User: The target's only tryptophan sits in the site this minibinder covers. The target is a Cro/CI family transcriptional regulator from Undibacterium.

Target sequence: MENLLDSKIIDKLGGTSAVAKIFDISPPSVSDWKKTGIPKARRMYLELKYPDLFSTTQPSDNCSLSPVVQ

Starting binder: SLSSREIDKYAEALADKFVEEIKEIVKKHKLDNDDEKEELKRKILKKFRKKMKKILEKKGDLSKGDKKKIIKMVMKLIDVIIDLLLKKKQ

A model of the two together, with the target as the first chain:
Amino acid sequence: MENLLDSKIIDKLGGTSAVAKIFDISPPSVSDWKKTGIPKARRMYLELKYPDLFSTTQPSDNCSLSPVVQ
Amino acid sequence: SLSSREIDKYAEALADKFVEEIKEIVKKHKLDNDDEKEELKRKILKKFRKKMKKILEKKGDLSKGDKKKIIKMVMKLIDVIIDLLLKKKQ
């Protein structure tokens, strides 16, 4: 229903306020992304600039789960 | 005129549209040196700034200030995305 992965990405960046500062936008706009997902261009920015947030570069071979990663 | 949230959403929609085209433009070009990369970046930025001005001119309910904010936000975002795409391409 909601975009749980994108919500975790936002939280790892420091929450809605921190992400709003990164993009120089209002915090409610970022809060909306937790419901609708990070917009394509904003996600691309984050994937390119902060790739570690989107990879499963765990020291172990276990993917964290979630449902996807352990 | 528009609230910050509304301006943010308009800029999001434009940027989402443009980033698809930008990816394809970068993907199609063979870029062997920094001069070619810089030239392509300049052409992309010029193209989408012009395109954005045309789109925003049709929006009669936008103030001049709102249009400037939207253009600034989208240009800033795609500027960085282009740099990152060009760097990753090599």

How do they fit together?

Expert: The binder's first helix runs past the target's S26, W33 and K40, while its third lies against Y45 and L48. Every structure and binding effect here is computed, not measured. Substitutions are always in the binder, and the residues they contact are the target's.

User: What does D8F/D16S/E20Q/L77A do? D8 hydrogen-bonds to S26 and S29, D16 to the backbone of K40 and A41. E20 pairs with K40, and L77 rests on F23, R42 and Y45.

Expert: Predicted affinity is much lower, and no reliable binding mode emerges. Losing polar anchors and a large hydrophobic side chain together is probably too much.

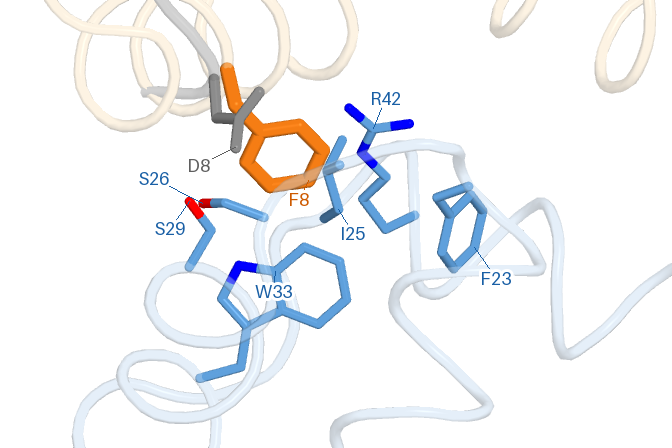
D8F laid onto the earlier pose near target S26 and S29, with the old side chain gray, the new orange and target residues blue. Each close-up shows one of several predicted models, with close polar atoms joined by dashes; the text counts only contacts that most of the models share.

User: And R5P/E12Y/K23I/L84K? R5 pairs with D32, E12 hydrogen-bonds to W33, K23 touches M44, and L84 meets L48 and K49.

Expert: This mutant comes out far behind in the prediction, with its placement uncertain. Proline may disturb the first helix, but no substitution can be singled out.

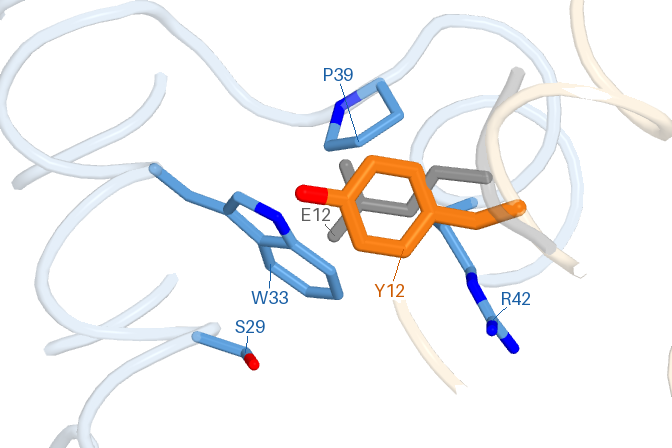
E12Y beside target W33, P39 and R42.

User: What about K9E/E12T/K76I/L77Q? K9 grazes D32 and K76 grazes D24, while E12 contacts W33 and P39, and L77 sits by F23 and Y45.

Expert: Predicted affinity is far lower, with no dependable structure. Glutamate near D32 and a polar group against aromatic rings are both plausible liabilities.

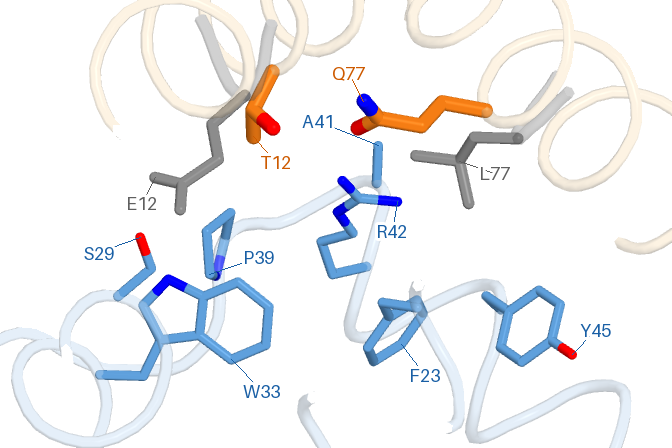
L77Q and E12T with target F23, W33, P39 and Y45.

User: V19 touches K40, A41 and M44; I81 touches M44 and Y45; L84 and L85 share L48. How does V19I/I81D/L84A/L85D fare?

Expert: It comes out behind in the prediction. I19 keeps only A41, D81 only M44 and A84 only L48, while D85 has no stable partner. Carboxylates probably suit this greasy surface poorly.

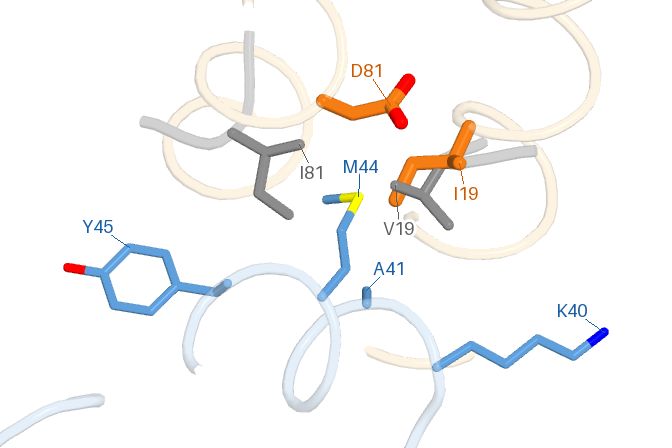
V19I and I81D against target K40, A41, M44 and Y45.

User: Take L84N alone, replacing the leucine on L48 and K49.

Expert: Predicted affinity is lower. N84 keeps L48 but loses K49, and the binder sits differently. A polar amide likely covers these side chains less well than leucine.

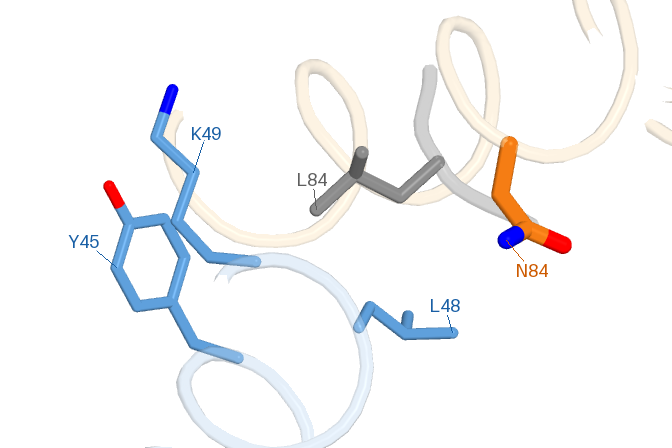
L84N near target Y45, L48 and K49.

User: What of S4H/K9N/K76R/L85V? S4, K9 and K76 just brush S26, D32 and D24 respectively, and L85 leans on L48.

Expert: The prediction puts it far behind and gives no trustworthy arrangement. The modest original contacts don't explain so large a drop.

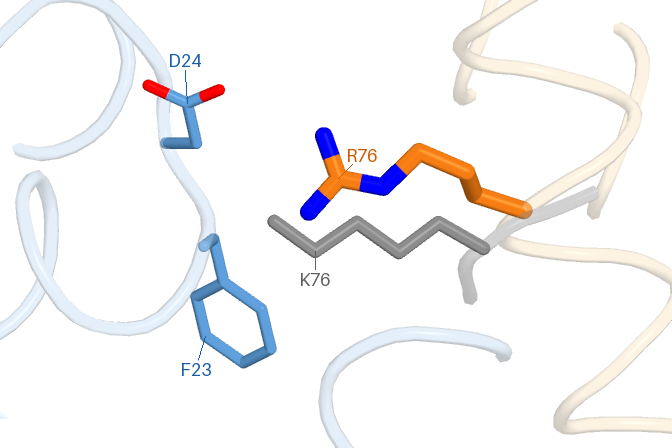
K76R near target F23 and D24.

User: How about L84K by itself, at the same L48 and K49 contact?

Expert: Its predicted affinity is lower. Like asparagine, lysine keeps only L48 and the binder shifts. Charge repulsion from K49 could contribute, but lost hydrophobic packing would account for both mutants.

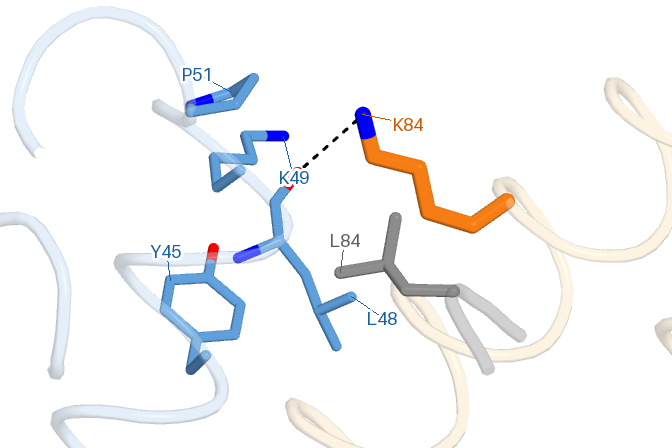
L84K beside target L48 and K49.

User: And D8T/E12R/E20F/L85V? The originals bond to S26 and S29, bond to W33, pair with K40 and touch L48, in that order.

Expert: Predicted affinity is much lower, and the complex is unresolved. Removing these acids, and adding arginine near the target's R42, probably spoils the charge match.

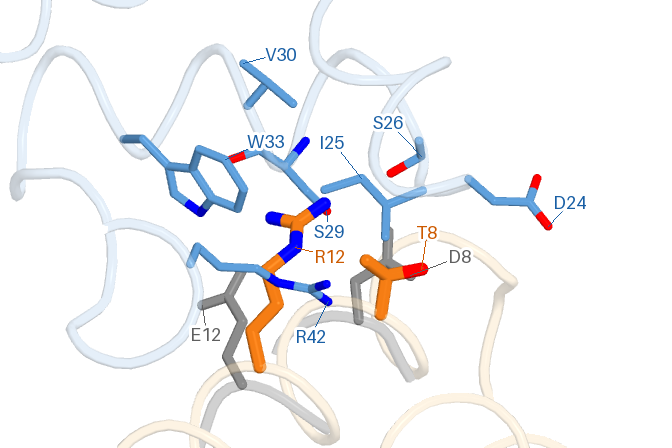
E12R and D8T laid onto the earlier pose near target S26, S29, W33 and R42.

User: What does D8R do alone? D8 touches I25 and bonds to S29 and to both side chain and backbone of S26.

Expert: The mutant comes out behind in the prediction. R8 retains I25 and S29 but loses S26, and the binder's E12 switches its polar contact from W33 to R42. Aspartate can accept a hydrogen bond from a backbone amide, a role arginine likely cannot fill.

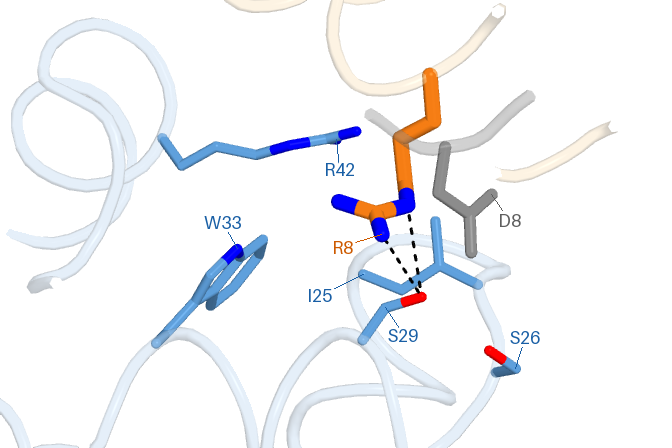
D8R by target I25, S26 and S29.

User: Consider K9L/K23R/I81R/L84V. K9 skims D32, K23 touches M44, I81 lies on M44 and Y45, and L84 on L48 and K49.

Expert: Predicted affinity is far lower, without a credible placement. Arginine at 81 may be awkward in the hydrophobic patch, though its effect isn't isolated.

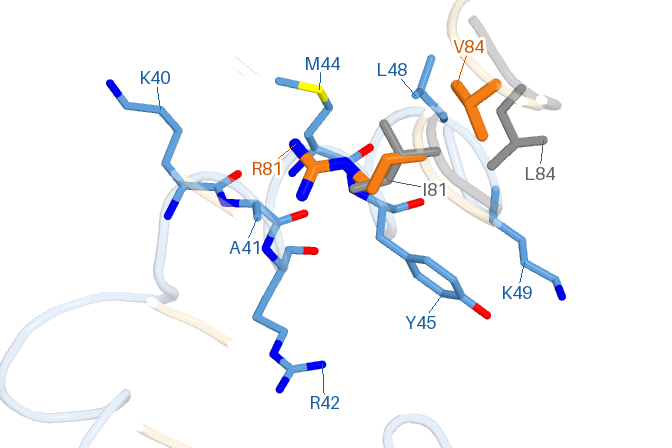
I81R and L84V laid onto the earlier pose near target M44, Y45, L48 and K49.

User: R5 lies against P28 and forms a salt bridge with D32. What happens with R5I?

Expert: Predicted affinity is lower. I5 still touches P28 but offers D32 nothing, and the binder's I81 loses Y45. Position 5 seems to need a polar partner for D32 as well as bulk.

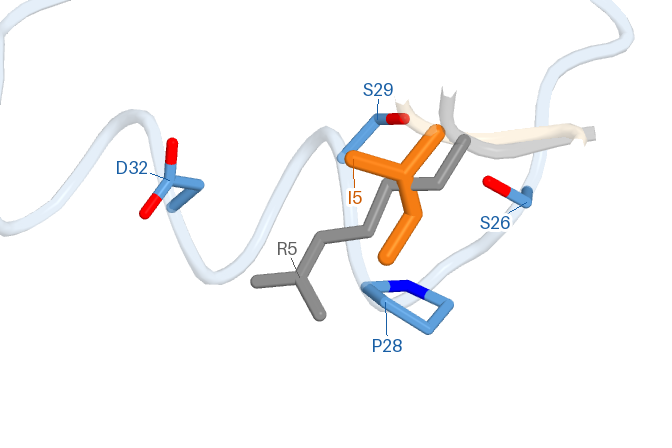
R5I beside target P28 and D32.

User: And S4D/V19F/E20L/M73R? S4 brushes S26, V19 meets K40, A41 and M44, E20 pairs with K40, and M73 grazes D24, I25 and R42.

Expert: It lands behind in the prediction. F19 keeps valine's partners and D4 stays peripheral, while L20 and R73 hold no lasting contact. Losing the K40 salt bridge may matter, although the binder's K76 gains one with D24.

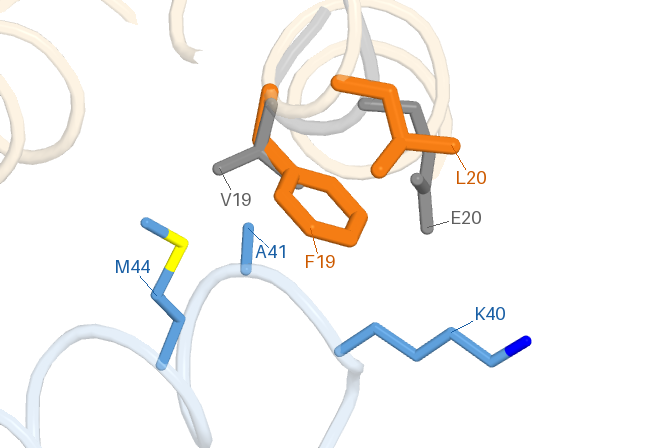
V19F and E20L near target K40, A41 and M44.

User: What about E12D? E12 hydrogen-bonds to W33 and rests against it and P39.

Expert: Predicted affinity is higher, making this the best design so far. D12 leaves W33, keeps P39 and forms a salt bridge with R42, while the binder's K76 pairs with D24. The shorter acid apparently fits R42 well, outweighing the lost tryptophan bond.

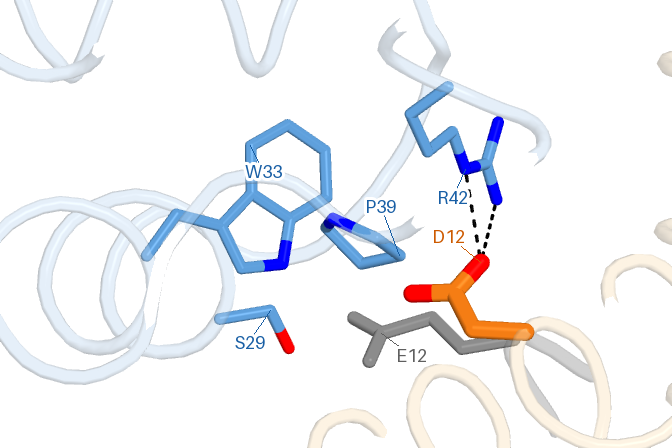
E12D among target W33, P39 and R42.

User: With D12 kept, what does S4K/R5Y/A11V/K23R do? S4 brushes S26, R5 contacts P28 and D32, A11 has no regular partner, and K23 now only grazes M44.

Expert: It comes out ahead in the prediction and becomes the best design so far. K4 pairs with D24 and lies along I25 and S26. Y5 covers P28 and S29 and hydrogen-bonds to D32, supplying the polar group isoleucine lacked. V11 skims R42, and R23 settles on M44. Positions 4 and 5 look influential, but the credit can't be divided.

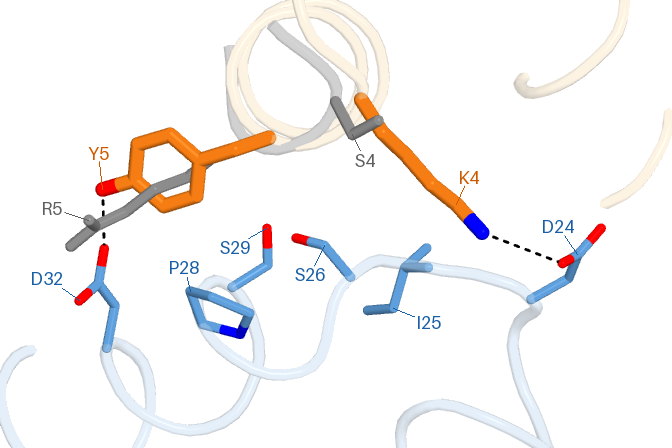
R5Y and S4K with target D24, S26, P28 and D32.

User: Building on that, how does D16E/E20S/L77N/L84I fare? D16 bonds to the K40 and A41 backbone, E20 touches K40, L77 meets F23, R42 and Y45, and L84 meets L48 and K49.

Expert: Predicted affinity is much lower. E16 keeps the K40 bond but loses A41, S20 disengages, N77 only skims A41 and R42, and I84 trades K49 for M44. Both helices probably grip less well.

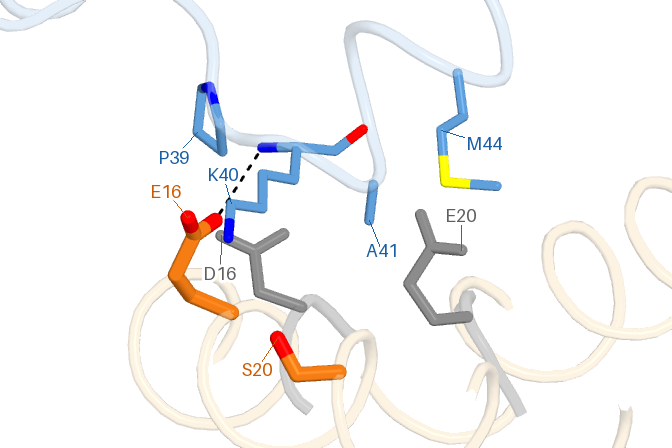
D16E and E20S near target P39, K40 and A41.

User: And D16F/E20T/M73V/L77F? D16 holds that same backbone, E20 touches K40, M73 touches D24, and L77 lies by F23, R42 and Y45.

Expert: The prediction leaves this mutant far behind the best design so far. F77 keeps leucine's partners and adds A41, but F16 merely touches K40, T20 and V73 lose contact, and the salt bridges to D24 disappear. Extra packing likely cannot repay the lost polar bonds.

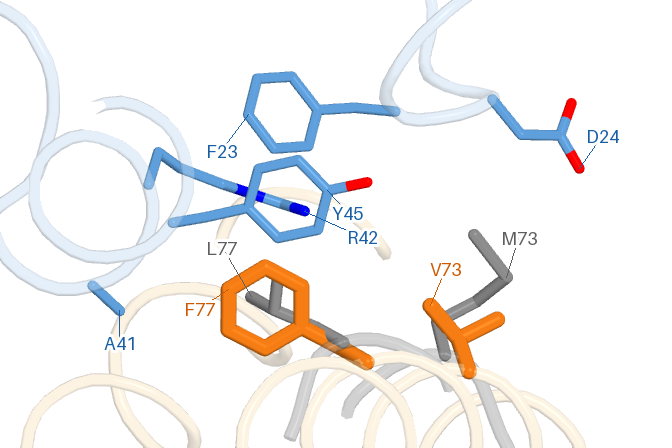
L77F and M73V with target F23, D24, R42 and Y45.

User: What about A15V? A15 makes only glancing contact with A41.

Expert: Predicted affinity is far lower. V15 presses on A41, while the binder's D16 loses P39, R23 loses M44 and K76 loses its salt bridge to D24. The branched side chain probably wedges the surfaces apart.

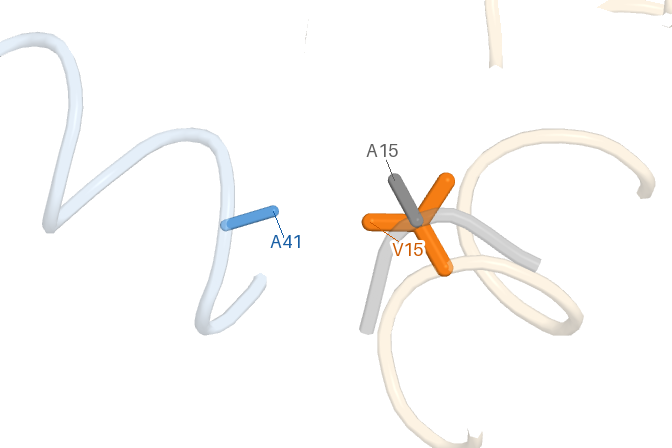
A15V facing target A41.

User: Which design is best overall?

Expert: The one carrying S4K/R5Y/A11V/E12D/K23R, which is far ahead of the start in the prediction and has a confidently modelled interface.

Final binder: SLSKYEIDKYVDALADKFVEEIREIVKKHKLDNDDEKEELKRKILKKFRKKMKKILEKKGDLSKGDKKKIIKMVMKLIDVIIDLLLKKKQ

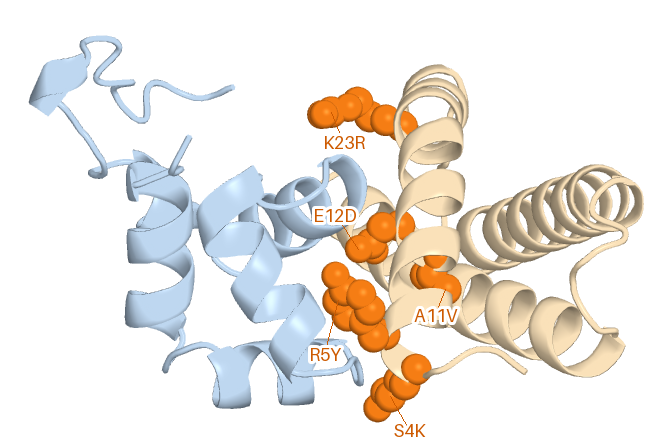
The final complex, target pale blue and binder pale orange, with side chains that differ from the start as orange spheres.

User: So what does this target want from a binder?

Expert: On the first helix, the predictions favor aspartate at 8 for the target's S26 and S29, at 12 for R42, and at 16 for the K40 and A41 backbone. Lysines at 4, 9 and 76 answer the acidic D24 and D32, and position 5 suits a large side chain that covers P28 and bonds to D32.

They also favor hydrophobic V19, L77, V80, I81, L84 and L85 over the target's surface from F23 and A41 to Y45 and L48. Of these, only L84 is tested alone, and the support for D16 and the lysines also comes from combined substitutions. Avoid polar residues at 84 and probably across that patch, arginine at 8, a purely hydrophobic residue at 5, and added bulk at 15.